# Side-chain replacements in a nanobody against peptidase C60

Our target was bacterial peptidase C60: MSSVVNKTLKSSLLLLLVLAGCQSGSPPDATKPEKPKQTETTTSSSSTPSEKVDEEAFIPTRITIPTLDVKANIEVVGKDKQGRMDVPKQTDQVAWYKYGAKAGQTGNVVLAGHLDDQEGPAVFYDLAKIKKGQRIEVTGKTGQQVSYVVTNVMSYPVDEAPVGSIFGATVMNKLTLISCIGTFSESKGYDQRLVVTAEQDE

We started from this nanobody, with both chains numbered sequentially: EVQLVESGGGLVQAGGSLRLSCAASGSISNSIFMRWYRQAPGKQRELVASISGRGSTYYVDSVKGRFTISRDNAENTLYLQMNSLKPEDTAVYYCWDILVENPGEDYWGQGTQVTVSS

Computed backbone of the complex, before any changes:
Amino acid sequence: MSSVVNKTLKSSLLLLLVLAGCQSGSPPDATKPEKPKQTETTTSSSSTPSEKVDEEAFIPTRITIPTLDVKANIEVVGKDKQGRMDVPKQTDQVAWYKYGAKAGQTGNVVLAGHLDDQEGPAVFYDLAKIKKGQRIEVTGKTGQQVSYVVTNVMSYPVDEAPVGSIFGATVMNKLTLISCIGTFSESKGYDQRLVVTAEQDE
Amino acid sequence: EVQLVESGGGLVQAGGSLRLSCAASGSISNSIFMRWYRQAPGKQRELVASISGRGSTYYVDSVKGRFTISRDNAENTLYLQMNSLKPEDTAVYYCWDILVENPGEDYWGQGTQVTVSS
């Protein structure tokens, strides 16, 4: 008779999927490095010659994508408890993965942003419209600026995302943008990740 | 590779209502988001309304409160309910889609004319 569970938690508080709805394709700790050799290299193996000697690497603090009218501040993030890239707390901001490259240097700058929440569009709402050849501008705290040109736009199921390609090292000056897309479910959020790859413009 | 066909446009007096439909040739459950755009004579095409995969909606300020975007995944159809129409709503209205499988590649319908007489 009183098997009716009137705890409205399940109906009204499914909002927590909103916050998890943009689960990034963060790299899990795929292997526990038992080998401490990784720490011997205090250099990031960045002795690779950079062809952009007139620009210094910088922490990104703002992003602009003119064709999409994106203008946003960038927060610094690390990993969540599951080893995935954390996301920004505010939906109008972008997150920079601090274990990735800084802007303007050899390596892969990794940024993430939300598609939307229950109240509406977020910073990367329009990101899926981006096309190859369009520009992304990244600015640092003291006014440093680099431009990247989109080379690839792809989506992946969350469980099939190529983490090594998305987060991995590169000899290019690369930028990767990640957002959520696809089918939304209350238990898992969006089931796909939009991945935009760009290379620094000369 | 989805085809979009709009219908439901026409001539209506100011203050009237119209409901636009956009039939998709494929499943719209795979859409990242779907939109209505409009283009008045001599003007650039502008966003009117958008609906995401989670059902979140967005409207430009000039139509907020008067227009409602919705979709029916079982019928593969996008709708725009337009109420309290004004002469400045006169335009060709276009359905727009972008699919999970092909981000960066958008699809447009042919458009349907909406004319609001004063």

Every structure and every change in binding here was a computer prediction, not an observation.

## Gly104 to Asn

Let's begin in the binder's CDR3, where the backbone of Gly104 hydrogen-bonded to the target's Ala128 backbone and to Lys131. With Gly104 to Asn, the nanobody was predicted to grip far worse than the baseline, our best design so far.

The mutant had no reliable bound structure. Glycine lets backbones approach closely, and a side chain probably got in the way.

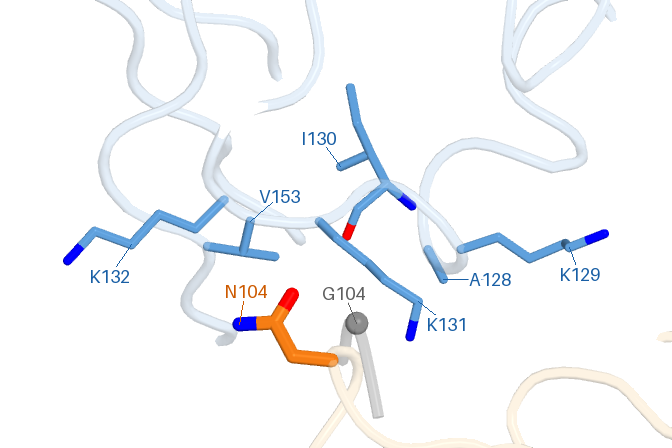
Gly104 to Asn near the target's Ala128 and Lys131, with the old residue gray, the new one orange and the target blue. Here and below, any dashes link polar atoms that lie close in one sampled model; the description keeps to bonds found in a majority of the models.

## Tyr58 to Val

Over in CDR2, Tyr58 rested against the target's Pro121. With valine in place, predicted binding fell sharply.

This mutant could not be placed with confidence either. Aromatic rings stack well on proline, and a short, branched valine may have been a poor substitute. We kept tyrosine.

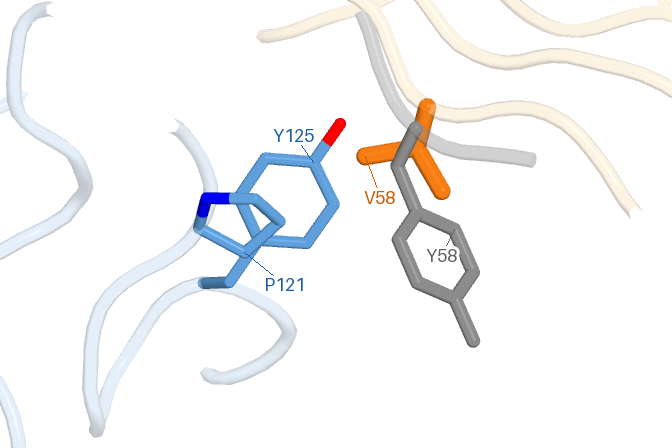
Tyr58 to Val beside the target's Pro121 and Tyr125.

## Ser29 to Ile and Asp106 to Phe

Here two replacements came together. Ser29 in CDR1 only grazed the target's Thr183, while Asp106 in CDR3 formed a salt bridge with its Lys131. The pair's computed affinity increased greatly, making this the new baseline.

Ile29 packed against Thr183 and hydrogen-bonded to it through the backbone. Phe106 lay against the target's Lys129 and Lys131, whose long hydrocarbon stems can accommodate a ring. Added packing apparently outweighed losing both the Asp106 salt bridge and one between the binder's Arg54 and the target's Asp116. We could not credit either replacement alone.

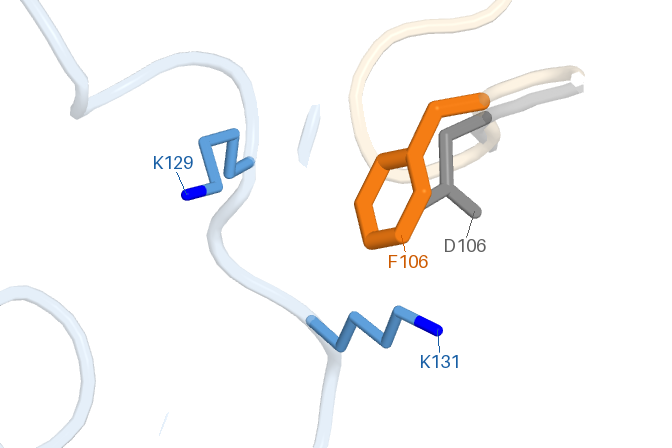
Asp106 to Phe with the target's Lys129 and Lys131.

## Val100 to Asn

Val100 in CDR3 touched the target's strand residues Ile181 and Gln192, and its backbone hydrogen-bonded to Ser155. Modelled binding after Val100 to Asn was much weaker.

Asparagine kept the Ser155 and Gln192 contacts and added a hydrogen bond to the target's Gly182 backbone, but left Ile181. Elsewhere, the binder's Arg54 regained its salt bridge to Asp116, while Ser56 lost its bond to that aspartate. The new polar contacts probably could not repay the lost hydrophobic packing, so valine stayed.

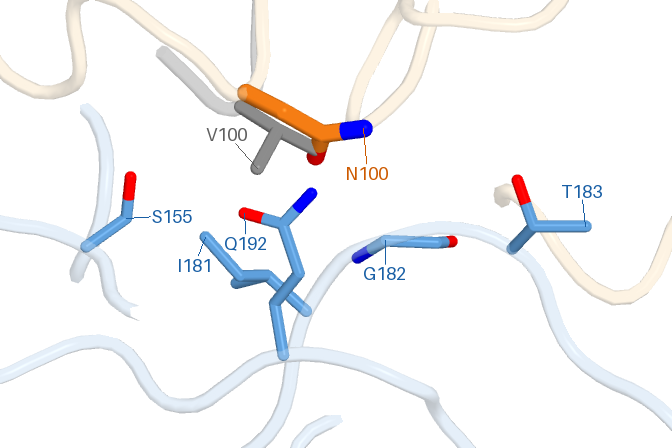
Val100 to Asn among the target's Ser155, Ile181, Gly182 and Gln192.

## Tyr58 to Val

This replacement came up again on the updated baseline, where Tyr58 still lay on the target's Pro121. With valine, the binder's predicted hold was far poorer.

This time valine did reach Pro121, so the contacts alone did not explain the loss. Perhaps the breadth of the ring mattered more than simply touching.

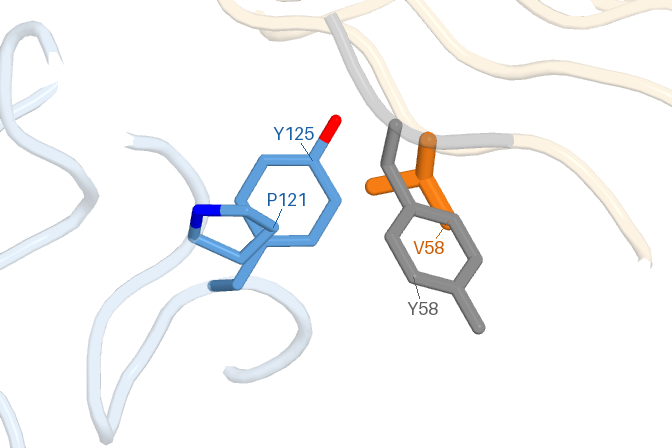
Tyr58 to Val next to the target's Pro121 and Tyr125.

## Phe33 to Ser

In CDR1, Phe33 leaned on Tyr125, in a target helix. With serine in place, predicted binding rose, and this mutant became the baseline, carrying Ile29 and Phe106 along.

Serine still touched Tyr125, but look at its neighbors. The binder's Arg35 now packed on Tyr125 too, and its Ile32 exchanged the target's Ala128 for Leu115. Removing the bulky ring may have let the loop settle more comfortably.

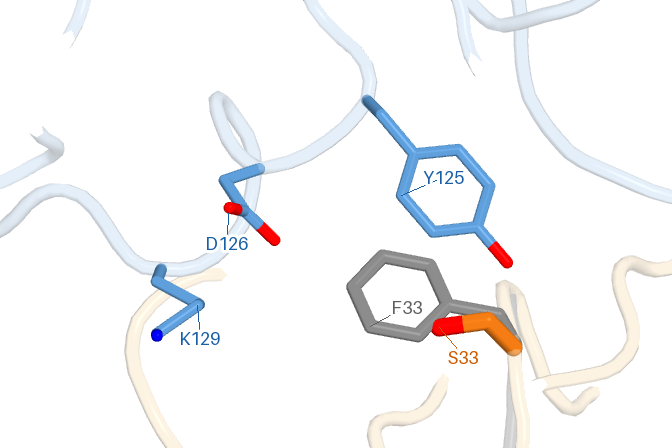
Phe33 to Ser beside the target's Tyr125, Asp126 and Lys129.

## Arg54 to Gln

Arg54 in CDR2 lay against the target's loop residues Asp116, Asp117, Phe184 and Tyr190, with a backbone hydrogen bond to Tyr190. With glutamine there, computed affinity dropped far below the baseline.

No trustworthy pose emerged. Arginine's long chain and flat, positive tip suit acidic and aromatic surroundings, which the shorter, neutral glutamine presumably served less well.

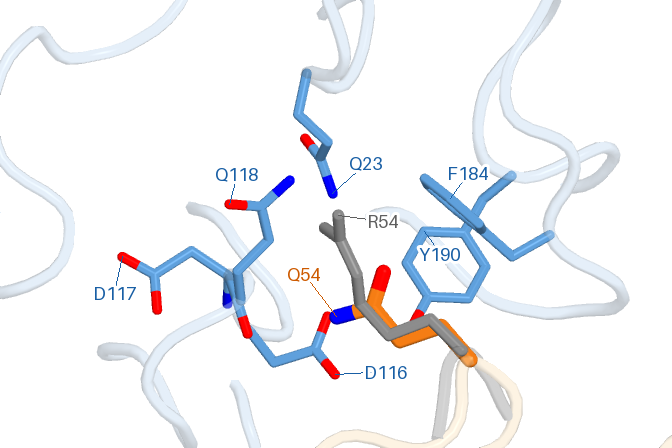
Arg54 to Gln, laid onto the baseline pose, near the target's Asp116, Asp117, Phe184 and Tyr190.

## Arg54 to Gly

What about removing that side chain, which spanned the target's two aspartates and two rings? Predicted binding after Arg54 to Gly was much weaker.

Glycine traded those contacts for a backbone hydrogen bond to the target's Gly182. The binder's Ile32 also stopped packing on Leu115, Ser50 stopped packing on Tyr125, and Ser56 lost its bond to Asp116. Arginine, which we retained, seemed to help position the surrounding interface.

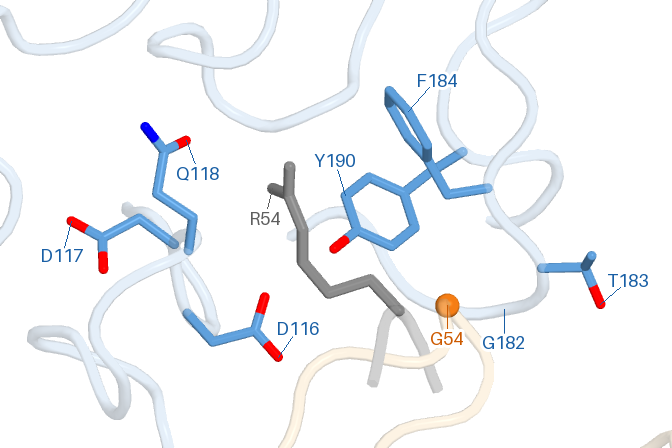
Arg54 to Gly with the target's Asp116, Gly182, Phe184 and Tyr190.

## Ser56 to Arg and Tyr58 to Asp

Staying in CDR2, Ser56 hydrogen-bonded to the target's Asp116 and Asp117 backbone and touched Gln118, while Tyr58 covered Pro121. With both replacements, the binder was predicted to grip far worse.

The bound arrangement was uncertain. Arginine may have been too large for serine's close hydrogen bonds, and aspartate offered proline no ring. Either could have been responsible, and neither was kept.

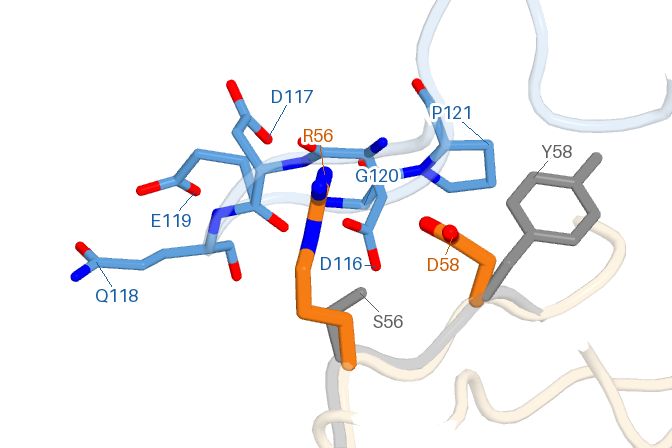
Ser56 to Arg and Tyr58 to Asp, laid onto the baseline pose, along the target's Asp116 to Pro121.

## Tyr58 to Val

Tyr58, still against the target's Pro121, was now replaced in the Ser33 background. With valine in place, modelled binding fell steeply.

Valine touched Pro121, but the binder's Arg35 and Ser50 lost their packing on Tyr125, and Ile32 slipped from Leu115 back to Ala128. The same result across these backgrounds suggested that the ring supplied support valine could not.

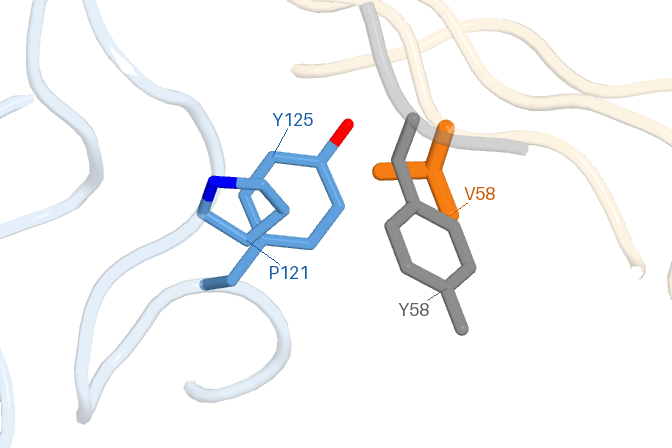
Tyr58 to Val alongside the target's Pro121 and Tyr125.

## Ser52 to Thr

Ser52 in CDR2 hydrogen-bonded to the target's Asp116, and threonine added just a methyl group. The mutant's computed affinity decreased relative to the baseline.

Threonine kept that bond, added one to the target's Tyr190, and packed against Asp116 and Tyr125. Around it, the binder's Ile32 gained contact with Ala128, and Arg54 recovered its Asp116 salt bridge but lost its backbone bond to Tyr190. Ser56 touched Asp116 instead of hydrogen-bonding to it. Even a methyl apparently disturbed this network, so serine stayed.

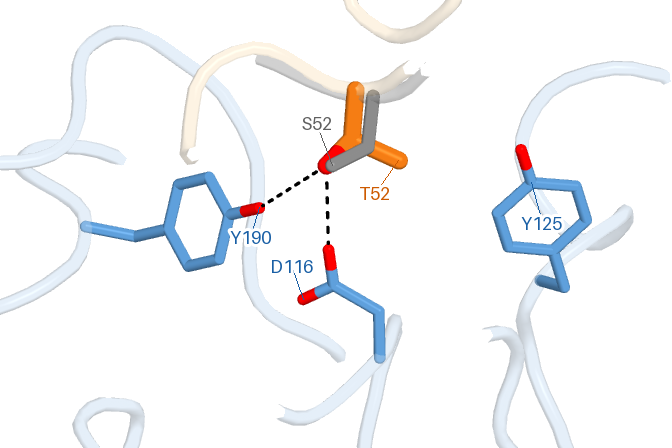
Ser52 to Thr among the target's Asp116, Tyr125 and Tyr190.

## Pro103 to Met and Gly104 to Arg

Back in CDR3, Pro103 sat on the target's strand residues Val153, Met154 and Leu194, while Gly104 made its backbone bonds to Ala128 and Lys131. Predicted binding after both replacements was far weaker.

The model offered no dependable complex. Methionine gave up proline's rigidity, and arginine brought bulk and positive charge near the target's lysines. Either might have unsettled the loop.

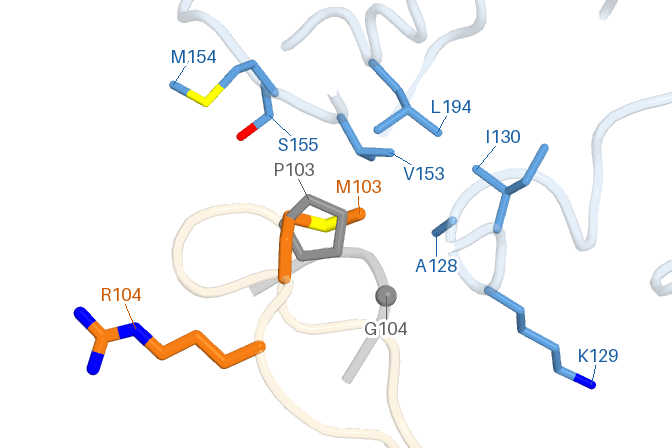
Pro103 to Met and Gly104 to Arg near the target's Ala128, Val153, Met154 and Leu194.

## Arg54 to Lys and Phe106 to Ser

Arg54 spanned the target's acidic and aromatic loop residues, and Phe106 by now rested on Lys129 alone. With lysine and serine in their places, the expected grip was much worse.

The mutant found no convincing position. Lysine preserved the charge but lacked arginine's flat tip, while serine removed a ring. Because they came together, we could not say whether lysine alone would have served.

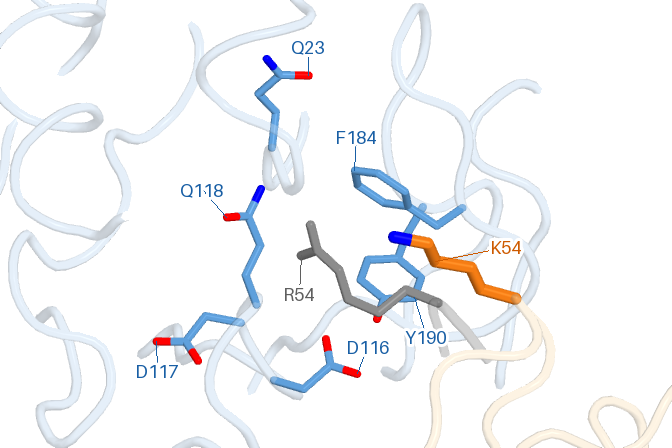
Arg54 to Lys with the target's Asp116, Asp117, Phe184 and Tyr190.

## Ser33 to Asp and Pro103 to Leu

Ser33 touched the target's Tyr125, and Pro103 covered Val153, Met154 and Leu194. With aspartate and leucine in place, predicted binding fell a long way.

We had no reliable contacts to inspect. Aspartate may have been repelled by the target's nearby Asp126, or leucine may have failed to hold the loop's shape. The baseline stood.

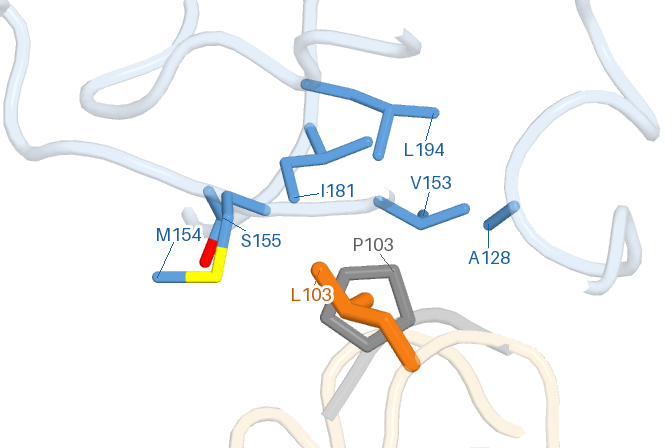
Pro103 to Leu beside the target's Val153, Met154 and Leu194.

## Arg35 to Leu

Arg35 in CDR1 packed against the target's Tyr125 and formed a salt bridge with Asp126, although it also sat near the like-charged Lys129. With leucine there, computed affinity decreased greatly.

The pose became uncertain. Leucine removed any repulsion from Lys129, but the salt bridge and arginine's reach were probably worth much more.

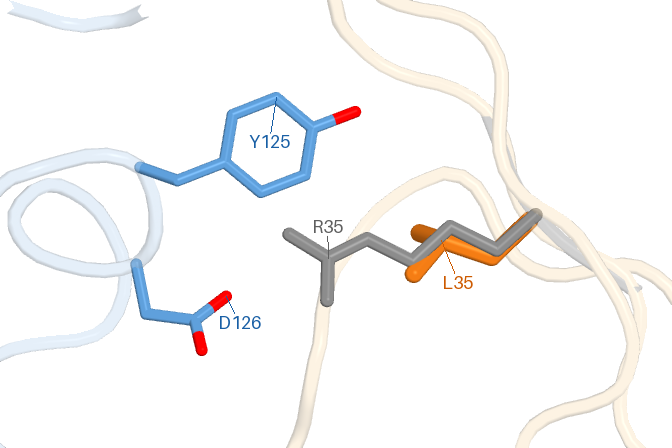
Arg35 to Leu, laid onto the baseline pose, by the target's Tyr125 and Asp126.

## Ser50 to Arg and Ser52 to Lys

In CDR2, Ser50 touched and hydrogen-bonded to the target's Tyr125, while Ser52 bonded to Asp116. Modelled binding after both replacements was much weaker.

The mutant could not be confidently docked. Positive charge near an aspartate sounds attractive, but one or both long side chains probably lacked room. We kept both serines.

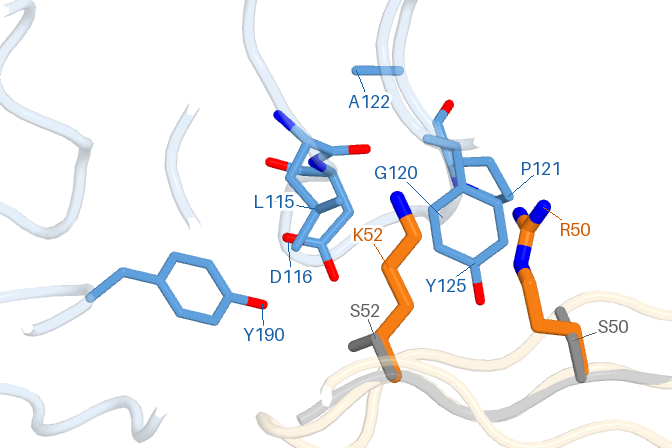
Ser50 to Arg and Ser52 to Lys, laid onto the baseline pose, near the target's Asp116, Tyr125 and Tyr190.

## Gly104 to Leu

Gly104 still hydrogen-bonded through its backbone to the target's Ala128 and Lys131. With leucine there, the nanobody was predicted to hold on far less well.

Again there was no credible bound structure. Polar asparagine and hydrophobic leucine had each fared badly alone, pointing to limited space or a backbone shape that needed glycine.

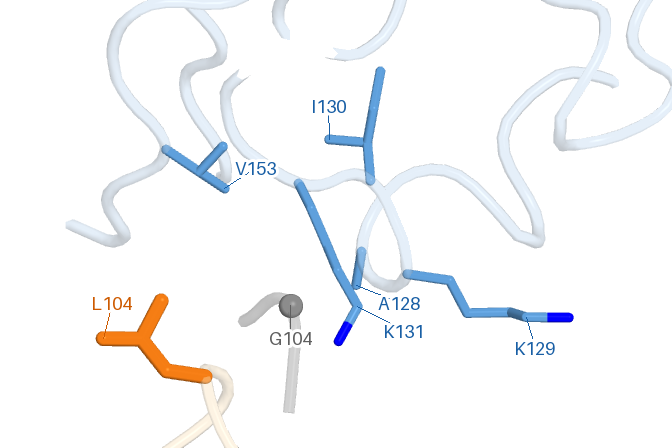
Gly104 to Leu, laid onto the baseline pose, beside the target's Ala128 and Lys131.

## Ser52 to Tyr

Ser52 offered its hydroxyl to the target's Asp116, and tyrosine carries one on a ring. With tyrosine in place, predicted binding fell heavily.

No pose could be trusted. The ring probably crowded the site and carried the hydroxyl too far, consistent with threonine's milder setback. Serine remained.

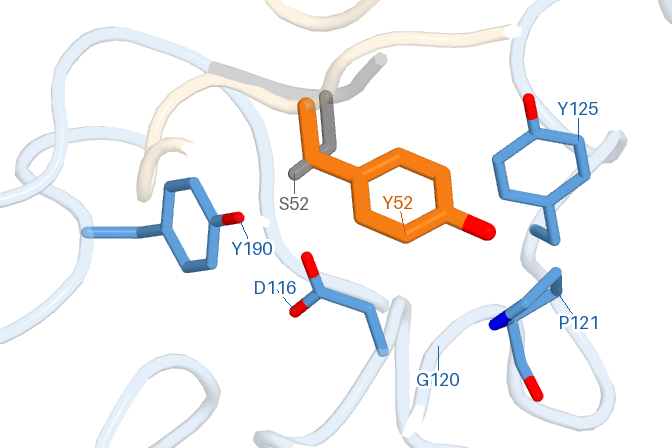
Ser52 to Tyr among the target's Asp116, Pro121, Tyr125 and Tyr190.

## What this target wanted

The best design combined Ser29 to Ile, Phe33 to Ser and Asp106 to Phe: EVQLVESGGGLVQAGGSLRLSCAASGSIINSISMRWYRQAPGKQRELVASISGRGSTYYVDSVKGRFTISRDNAENTLYLQMNSLKPEDTAVYYCWDILVENPGEFYWGQGTQVTVSS

Its interface was modelled with confidence, and its predicted binding far exceeded the starting nanobody's.

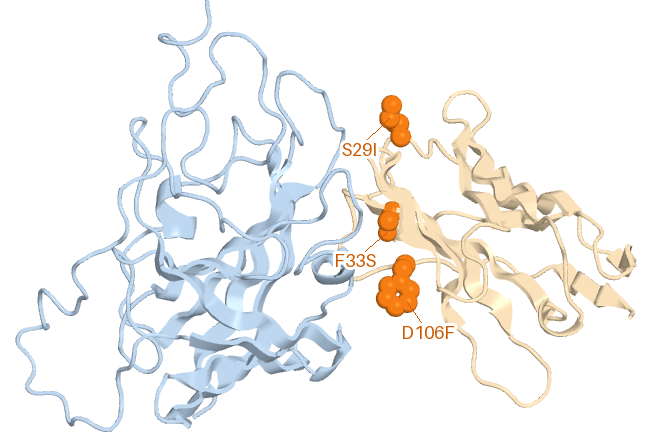
The final complex, with the target pale blue, the binder pale orange and the side chains that differ from the start as orange spheres.

So what did the predictions favor? Against the target's loops, they favored the binder's Arg54 across the aspartates and rings, small hydroxyls at 52 and 56 for Asp116, and Tyr58 over Pro121. At the target's helix, they favored small Ser33 and Ser50 beside Tyr125, with Arg35 paired to Asp126.

In CDR3, they favored hydrophobic Val100 and compact Pro103 against the target's strands, and glycine at 104 for close backbone bonding. Phe106 joined the binder's untested Trp96 and Ile98 against the target's Lys129. Its benefit was never separated from that of Ile29, which made no clear contact in the final model, and Ser50, Ser56 and Pro103 were only replaced as parts of pairs.

The predictions argued against adding bulk at the binder's 52 or 104, shortening Arg35, Arg54 or Tyr58, and making position 100 polar. Here, an extra hydrogen bond or salt bridge seemed worth less than a close fit that left its neighbors' contacts intact.